Side-chain swaps in an antibody Fv modelled against Drosophila navojoa thioredoxin

An exposed tryptophan, just ahead of the redox-active Cys-Gly-Pro-Cys motif, marked the site on Drosophila navojoa thioredoxin addressed by this antibody Fv. All structures and binding outcomes below were computed, and none was measured.

Target: MVYTVTDTNDFKTQLTNAGDKLVVVDFFATWCGPCKMIAPKLEELAQQYSEKIVVIKVDVDECEDIAMEYNVSSMPTFLFIKNSAKLEEFAGANATKLAETIQKLI

Starting binder: VH: EVQLVESGGGLVRPGRSLRLSCTVSGFTFSKSLMSWVRQAPGKGLEWISFIRSKKLIDTKEYAASVKGRFTISRDDSKNIAYLQMNSLKTEDTAVYYCTRSYYNDATGKAYLFMDVWGQGTTVTVSS VL: DIQMTQSPSSLSASVGDRVTITCRTSQDIYKFLAWYQQKPGKAPKLLIFDASKLHTGVPSRFSGSGSGTVFTLTISSLQPEDFAAYYCQQTFKVRSTFGQGTRLEIK

Computed backbone of the complex, before any changes:
Amino acid sequence: MVYTVTDTNDFKTQLTNAGDKLVVVDFFATWCGPCKMIAPKLEELAQQYSEKIVVIKVDVDECEDIAMEYNVSSMPTFLFIKNSAKLEEFAGANATKLAETIQKLI
Amino acid sequence: EVQLVESGGGLVRPGRSLRLSCTVSGFTFSKSLMSWVRQAPGKGLEWISFIRSKKLIDTKEYAASVKGRFTISRDDSKNIAYLQMNSLKTEDTAVYYCTRSYYNDATGKAYLFMDVWGQGTTVTVSS
Amino acid sequence: DIQMTQSPSSLSASVGDRVTITCRTSQDIYKFLAWYQQKPGKAPKLLIFDASKLHTGVPSRFSGSGSGTVFTLTISSLQPEDFAAYYCQQTFKVRSTFGQGTRLEIK
């Protein structure tokens, strides 16, 4: 349901394999309290919209090159991509905003 | 055995600079989150700076009391963390501890609580 | 930043007493709280993490409880070596904060 990428090549493969689905990217760190607290909501949304979205996670400590490419400076940061093009992004563990943004962009 | 050894403290006049070093051994430094915590004489603990592992980019944070004056850095090839302290003030007088945040090798998870502390180095800023 | 307030600021107790120290936070930090002991002239030492988990080597007379905004450290039977300052730390956000400390004096 929610997939943690292993490296940059894997990240690019996930974007390609998503097809026309909305890709929701969660940039996180294992030490990040707010990241831990929003993770259950992200799992819930991944299940709720499973036919329309792909949810992937990027550990900024393991995948620094991806985090740098997207200028991630705080965690969590959510990135919304469709057809390999960035649509929106925001930082912070705002579950309401996360759900509303998904609904808007699918 | 995990060890953190601070050095570089001393007596300096206000407005001057000092660089502290924290030499680490006994663990994989490149995976570690490092902080500096200070304690003014007779006072409590004050977190002042944080740096996560440096592979391609740094993530650094500073307490408001030192932001713009202090710079945290690390050299993973030498197992050293640094604190560059510029524009020192008398209120910067303290014992400075470097600390390691816990990392669980088995799970690959990092934490923010500090399981290892150095013995501290004393910085005295007075005229 | 998340403000941390400890109570009491100091207390005196006898060997064998049960001692409780409280830490209150300005916002919900869930279970992400640590407790440290610091003896005079020494570096702090981790006692408890994630509110209630005992760090390796810490005597079982130490315990932690709480979640949300109120947390306690309890020493069930005070020993002479427990004379120290005690600090709570929120470990929820990187911009970490400590309580102001509690000085425990042994009579």
């Amino acid at each position: 349901m929610v997939y943690t990428v292993t490296d940059t090549n894997d990240f690019k493969t996930q974007l390609t394999n998503a097809g026309d689905k909305l890709v929701v990217v969660d940039f996180f760190a294992t030490w990040c309290g707010p990241c831990k607290m929003i993770a259950p909501k992200l799992e819930e949304l991944a299940q709720q919209y499973s036919e329309k979205i792909v949810v992937i996670k990027v550990d900024v400590d393991e995948c620094e090159d991806i985090a740098m490419e997207y200028n991630v400076s705080s965690m969590p940061t959510f990135l919304f991509i469709k057809n390999s093009a960035k649509l929106e992004e925001f930082a912070g563990a705002n579950a309401t905003k996360l759900a509303e943004t998904i609904q808007k962009l699918i | 055995e995990v060890q953190l050894v601070e050095s570089g403290g001393g007596l300096v006049r206000p407005g001057r600079s000092l660089r502290l070093s924290c030499t680490v051994s006994g663990f994989t430094f490149s995976k570690s989150l490092m902080s500096w915590v200070r304690q003014a004489p007779g006072k409590g603990l004050e977190w002042i700076s944080f740096i996560r592992s440096k592979k391609l980019i740094d993530t650094k944070e500073y307490a408001a009391s030192v932001k713009g004056r202090f710079t945290i850095s690390r050299d993973d090839s030498k197992n050293i963390a640094y604190l560059q302290m510029n524009s020192l003030k008398t209120e910067d007088t303290a014992v400075y501890y470097c600390t390691r945040s816990y990392y669980n090798d088995a799970t690959g998870k990092a934490y923010l609580f500090m399981d290892v502390w150095g013995q501290g180095t004393t910085v005295t800023v007075s005229s | 930043d998340i403000q941390m307030t400890q109570s009491p600021s100091s207390l005196s107790a006898s060997v064998g007493d049960r001692v409780t120290i409280t830490c209150r936070t300005s916002q919900d930090i869930y279970k992400f709280l640590a407790w440290y002991q610091q003896k005079p002239g020494k570096a702090p030492k981790l006692l408890i993490f994630d509110a209630s988990k005992l760090h390796t080597g810490v005597p079982s007379r130490f315990s932690g409880s709480g979640s949300g905004t109120v947390f306690t450290l309890t020493i069930s039977s005070l020993q002479p070596e427990d004379f120290a300052a005690y600090y709570c730390q929120q470990t929820f956000k990187v911009r970490s904060t400590f309580g102001q400390g509690t000085r425990l004096e042994i009579k």

Numbering runs sequentially along each chain, without an antibody scheme. Binder residues are prefixed HC (heavy chain) or LC (light chain), and unprefixed residues belong to the target. Each mutant was made from, and compared with, the parent sequence, meaning the best design up to that point.

Initially, HC CDRs 1 and 3 and LC CDR3 surrounded Trp31. HC CDR2 faced Asp61, Glu64 and Met68, while LC CDRs 1 and 3 covered the helix bearing Gly33, Pro34, Lys36 and Met37.

(1) LC Y30F removed the hydroxyl from a CDR1 tyrosine resting on Met37. The mutant was predicted to perform like the parent sequence, which was kept. LC Phe30 still met Met37, suggesting that the hydroxyl added little.

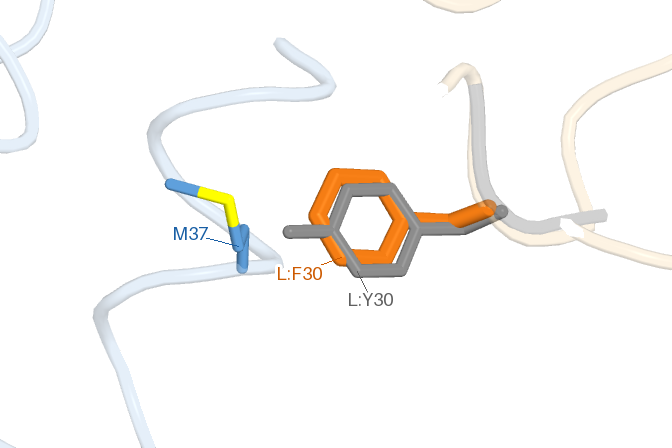
LC Y30F beside Met37, with the old side chain in gray, the new one in orange and the target in blue. Throughout, dashed lines are the polar contacts of just the one model drawn; the discussion ignores those that don't recur across predictions.

(2) HC G108K replaced a CDR3 glycine that grazed Thr30. Predicted binding improved, and the mutant became the parent sequence. The lysine also only grazed Thr30, although HC Arg52 now lay against its salt-bridge partner, Asp61. The contacts offered no clear explanation for the gain.

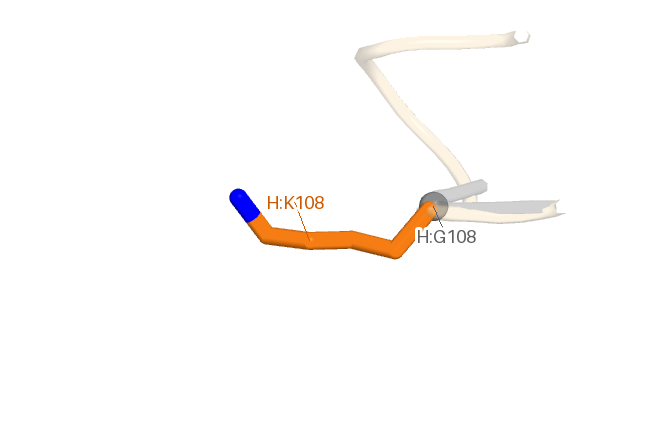
HC G108K, with no target residue near enough to draw.

(3) HC L33P replaced a CDR1 leucine lying against Trp31. The swap was expected to impair binding severely and was discarded. Proline made no stable target contact, and HC Lys55 and HC Leu56 lost backbone hydrogen bonds to Glu64. It probably both stripped hydrophobic cover from the indole and disturbed the neighbouring loop.

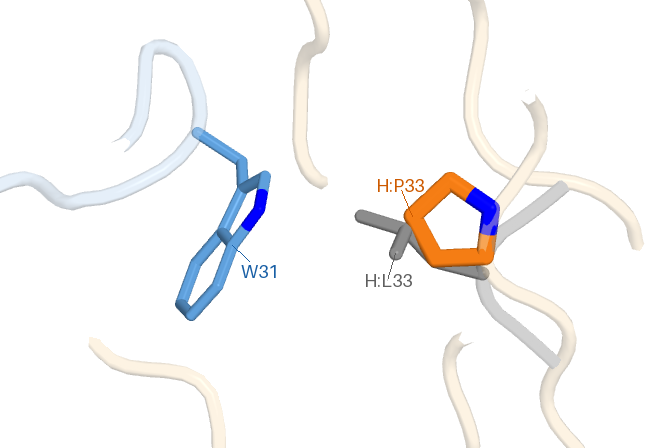
HC L33P beside Trp31.

(4) HC A110W enlarged a CDR3 alanine that touched Trp31 and hydrogen-bonded through its backbone to Thr30 and Trp31. The mutant was predicted to bind far less avidly than the parent sequence and was dropped. The other contacts survived, but the main-chain bond to Trp31 disappeared, perhaps because the bulky ring pushed the two backbones out of alignment.

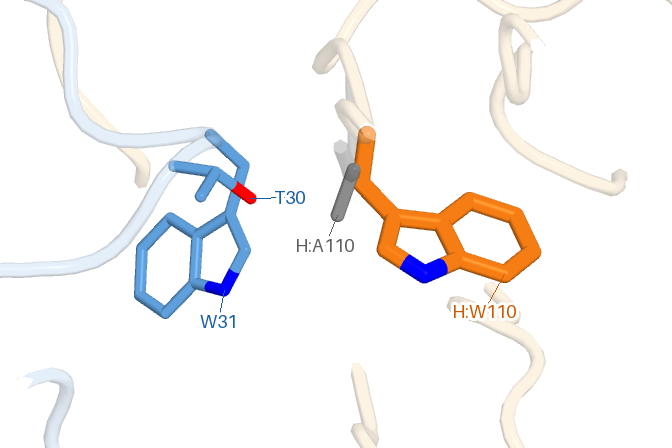
HC A110W with Thr30 and Trp31.

(5) LC Y30Q put a polar amide in place of the ring on Met37. Predicted affinity stood below that of the parent sequence, which was retained. Glutamine still reached Met37, but LC Phe32 lost that contact, and HC contacts with Glu64 thinned. Since phenylalanine had been tolerated, an aromatic face probably suited the methionine better.

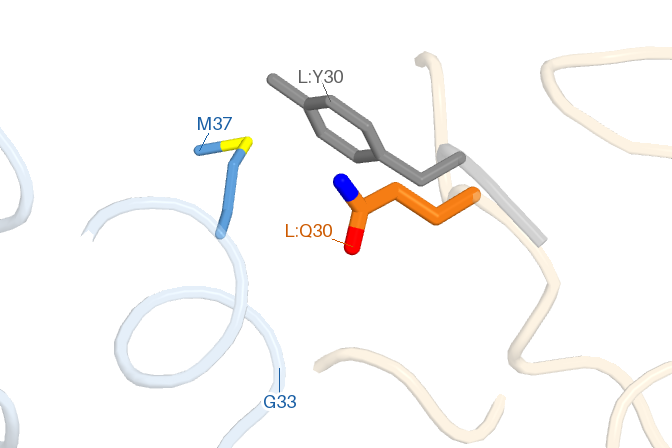
LC Y30Q with Gly33 and Met37.

(6) HC Y103F was combined with LC Y30N/F92Y. HC Tyr103 had brushed Glu62, LC Tyr30 had met Met37, and LC Phe92, in CDR3, had covered Gly33, Pro34 and Met37 while bonding backbone to backbone with Gly33. The mutant underperformed the parent sequence in the prediction and was set aside. Both LC positions kept their contacts, whereas HC Phe103 had none that persisted and HC Ile57 left Met68. Losing the LC Tyr30 ring may have contributed, but no swap was isolated.

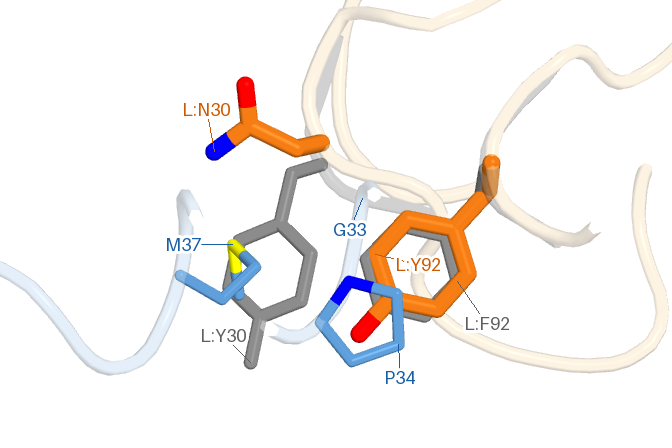
LC Y30N/F92Y with Gly33, Pro34 and Met37.

(7) HC R52W replaced the CDR2 arginine that flanked Trp31 and formed a salt bridge with Asp61. Predicted binding worsened, so the parent sequence stayed. The new indole touched Trp31 and Met75, but the pose shifted and CDR2 lost contacts with Glu64. Extra hydrophobic contact apparently could not replace a charge pair that helped position the loop.

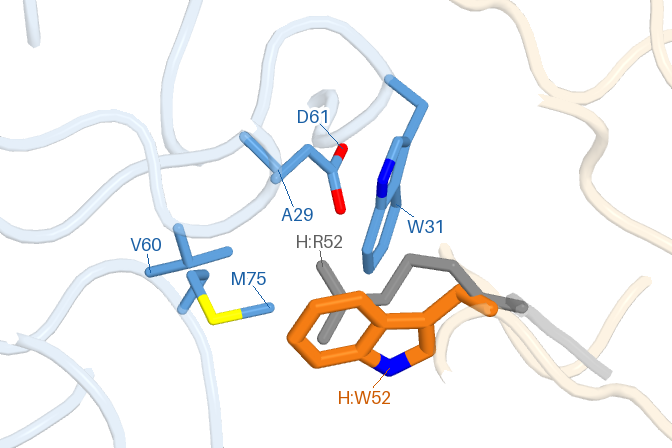
HC R52W among Trp31, Val60, Asp61 and Met75.

(8) HC K54E/D58G/K109E altered a lysine against Glu64, an aspartate with no stable target contact and a lysine against Thr30, respectively. Together the swaps were expected to improve binding, and all entered the parent sequence. HC Glu54 had no lasting contact, HC Gly58 skimmed Ser73, and HC Glu109 stayed on Thr30. HC Ser53 gained a hydrogen bond to Glu64 as the CDR2 backbone bonds to it lapsed, and HC Leu56 reached Ala67 while HC Ile57 left Met68. The loop may have settled more favorably, but no single swap could be credited.

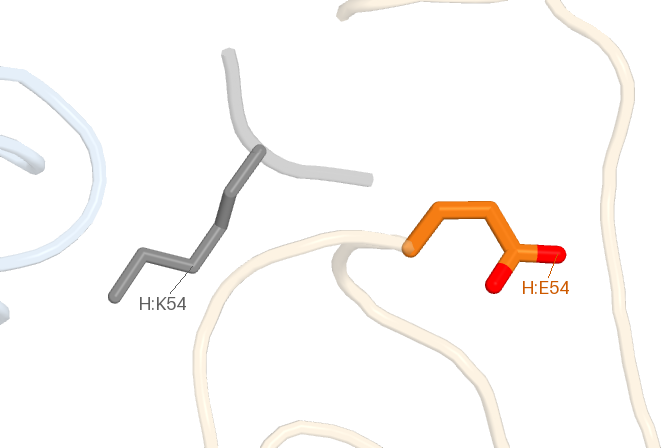
HC K54E, with the old binder superposed on the new pose and no target residue near enough to draw.

(9) HC R52Y/G58H/Y103N changed the arginine paired with Asp61, the glycine skimming Ser73 and the tyrosine brushing Glu62. The mutant was predicted to bind less avidly than the parent sequence and was not kept. HC Tyr52 touched Trp31, Val60 and Asp61, HC His58 met Ser73, and HC Asn103 made no stable contact. The missing salt bridge was a plausible cause, as with HC R52W, though the other swaps confounded the comparison.

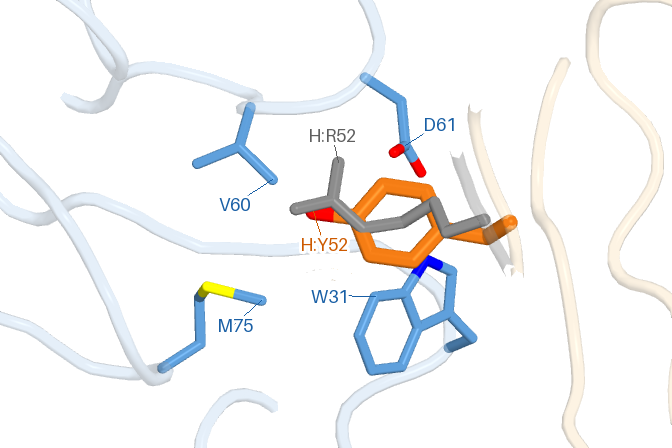
HC R52Y among Trp31, Val60, Asp61 and Met75.

(10) HC G58I added a branched hydrophobic side chain where glycine had scarcely reached Ser73. Predicted affinity rose above that of the parent sequence, and the swap was carried forward. Isoleucine nestled against Val60, Val72, Ser73 and Met75, while HC Phe50 gained contact with Trp31 and HC Leu56 with Val60. It probably filled a largely nonpolar patch that glycine had left uncovered.

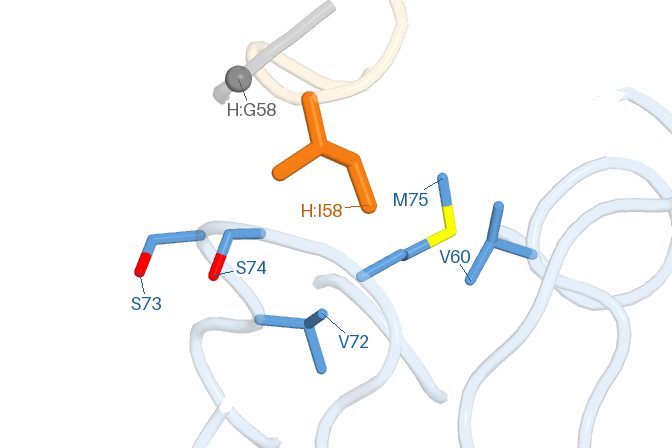
HC G58I with Val60, Val72, Ser73 and Met75.

(11) HC A110S added a hydroxyl to the alanine bonded to Thr30 and Trp31. In the prediction, the mutant matched the parent sequence, which remained in place. Serine preserved the backbone bonds and the Trp31 contact, consistent with a position that needed a small residue but gained nothing from polarity.

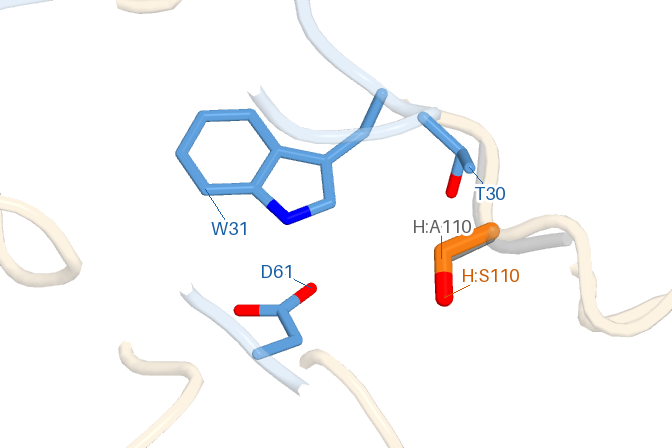
HC A110S with Thr30, Trp31 and Asp61.

(12) HC I58L was combined with LC Y30W/F92K, altering the isoleucine on the Val60 patch, the tyrosine on Met37 and the phenylalanine over Gly33, Pro34 and Met37. Predicted binding worsened, and none of the swaps was kept. HC Leu58 missed Val60, and LC Trp30 additionally reached Lys36. LC Lys92 kept its backbone bond to Gly33 but no longer lay against it. A looser fit at either HC 58 or LC 92 could have been responsible.

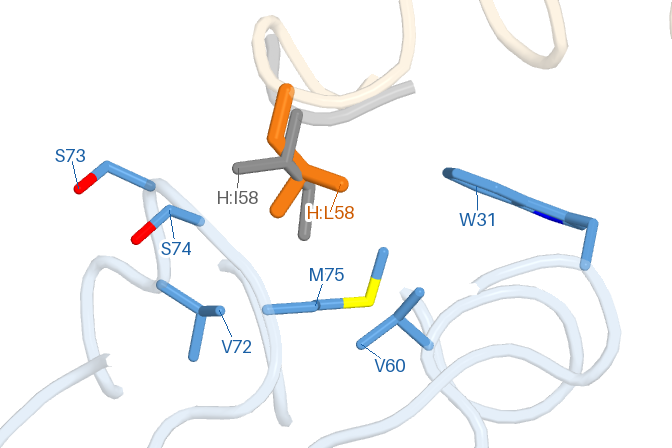
HC I58L with Trp31, Val60, Val72, Ser73 and Met75.

(13) HC L56K put a charge on the CDR2 leucine seated against Val60, Glu64, Ala67 and Met68. The swap was expected to impair binding and was discarded. Lysine held no stable target contact, and HC Thr59 lost touch with Trp31. Despite the nearby Glu64, this surface apparently favored hydrophobic cover over a complementary charge.

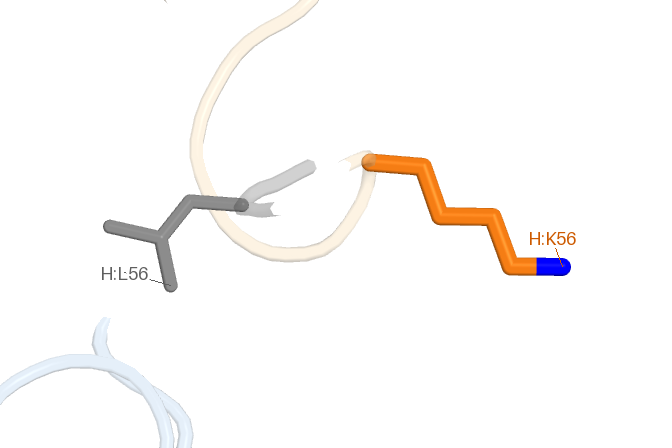
HC L56K, with the old binder superposed on the new pose and no target residue near enough to draw.

(14) HC L56M/I58L/E109H changed both aliphatic residues touching Val60 and the glutamate on Thr30. The mutant was predicted to bind less avidly than the parent sequence and was dropped. HC His109 still met Thr30, but HC Met56 and HC Leu58 both missed Val60 while keeping their other partners. Side-chain shape therefore seemed to matter alongside hydrophobicity, although the swaps were not separated.

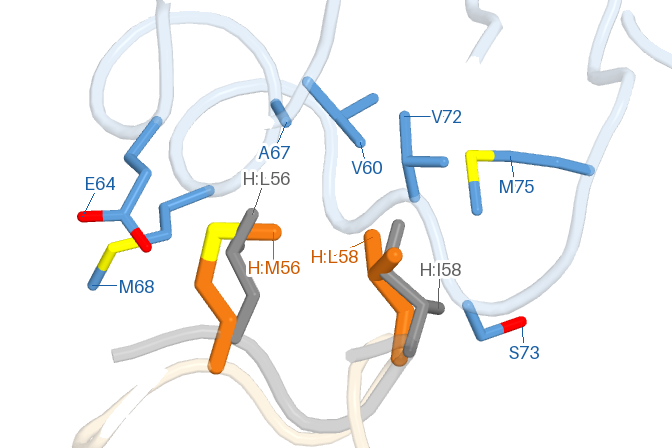
HC L56M/I58L with Val60, Glu64, Ala67, Met68, Val72 and Met75.

(15) HC I58S/K108R/L112G replaced the isoleucine on the Val60 patch, the lysine grazing Thr30 and a CDR3 leucine against Trp31. Predicted affinity fell below that of the parent sequence, which was retained. HC Ser58 hydrogen-bonded to the Val72 backbone but lost Val60, and HC Arg108 only brushed Thr30 and Glu62. HC Gly112 hardly reached Trp31, and LC Val94 lost contact with it. The lost nonpolar contact probably outweighed the new bond.

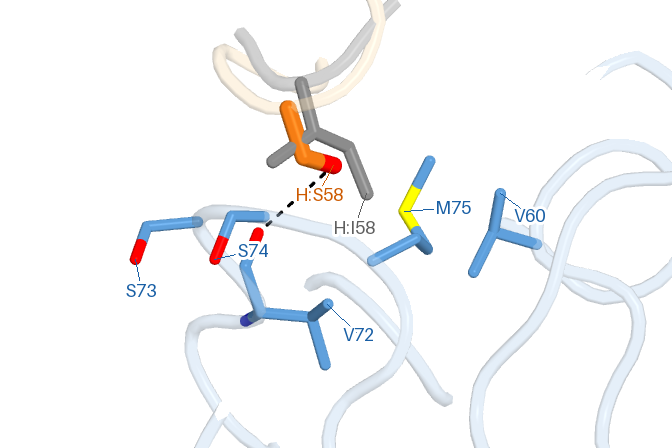
HC I58S with Val60, Val72, Ser73 and Met75.

(16) HC K108N was combined with LC Y30F/F92M, changing the lysine near Thr30, the tyrosine on Met37 and the phenylalanine bonded to Gly33. The mutant was computed to underperform the parent sequence and was set aside. HC Asn108 and LC Phe30 kept their predecessors' contacts, but LC Met92 lost both Met37 and the backbone bond. Because LC Y30F alone had been neutral in an earlier background, the other swaps were the likelier causes.

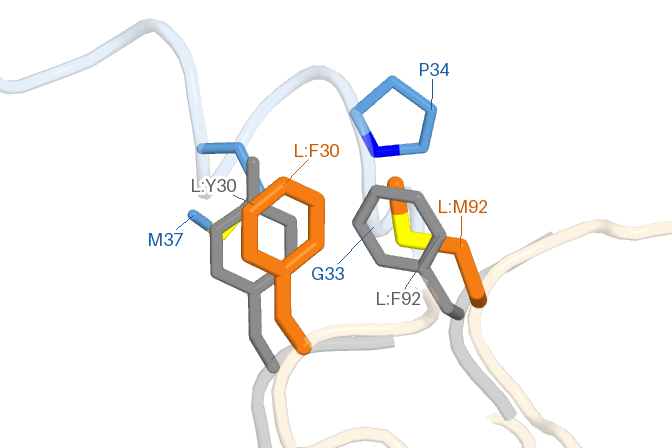
LC Y30F/F92M with Gly33, Pro34 and Met37.

(17) HC A110P introduced proline at the alanine whose backbone bonded to Thr30 and Trp31. Predicted binding worsened, and the parent sequence was kept. Proline still touched Trp31 and bonded to Thr30, but the main-chain bond to Trp31 vanished, probably because proline lacks an amide hydrogen and restricts the backbone. Tryptophan had lost the same bond, whereas the tolerated serine had preserved it.

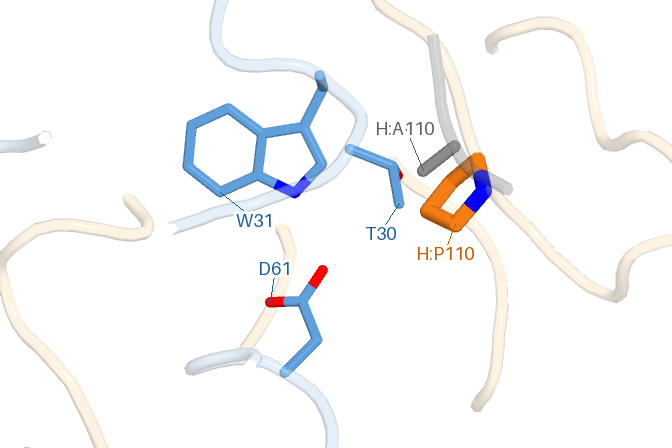
HC A110P with Thr30, Trp31 and Asp61.

The best design overall was mutant 10, which differed from the start by HC K54E/D58I/G108K/K109E. It was predicted to bind far better than the starting Fv, and its interface was modelled with confidence.

Final binder: VH: EVQLVESGGGLVRPGRSLRLSCTVSGFTFSKSLMSWVRQAPGKGLEWISFIRSEKLIITKEYAASVKGRFTISRDDSKNIAYLQMNSLKTEDTAVYYCTRSYYNDATKEAYLFMDVWGQGTTVTVSS VL: DIQMTQSPSSLSASVGDRVTITCRTSQDIYKFLAWYQQKPGKAPKLLIFDASKLHTGVPSRFSGSGSGTVFTLTISSLQPEDFAAYYCQQTFKVRSTFGQGTRLEIK

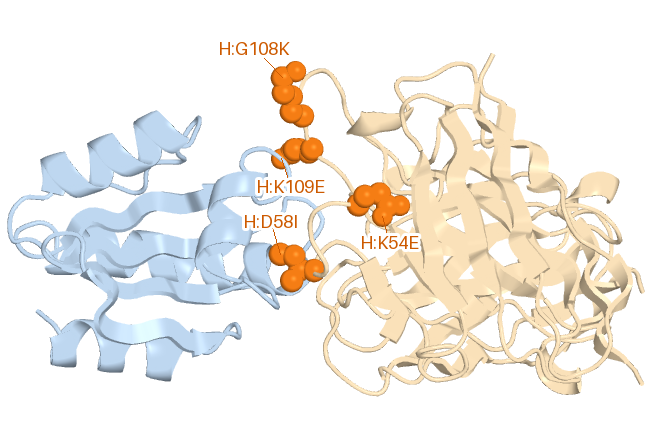
The final complex, with the target in pale blue, the binder in pale orange and side chains differing from the start as orange spheres.

The predictions favored enclosing Trp31 with nonpolar side chains, notably HC Leu33, accompanied by HC Phe50, HC Leu112 and LC Val94. They favored alanine or serine at HC 110, preserving the main-chain bond to Trp31, and arginine at HC 52 to pair with Asp61. The surface from Val60 to Met75 was best covered by HC Leu56 and HC Ile58, both reaching Val60. Met37 suited tyrosine or phenylalanine at LC 30 and, less certainly, phenylalanine at LC 92. Lysine was preferred to glycine at HC 108, for unclear reasons. The predictions disfavored proline at HC 33 or HC 110, bulk at HC 110, an aromatic replacement for HC Arg52, lysine at HC 56 and a polar amide at LC 30.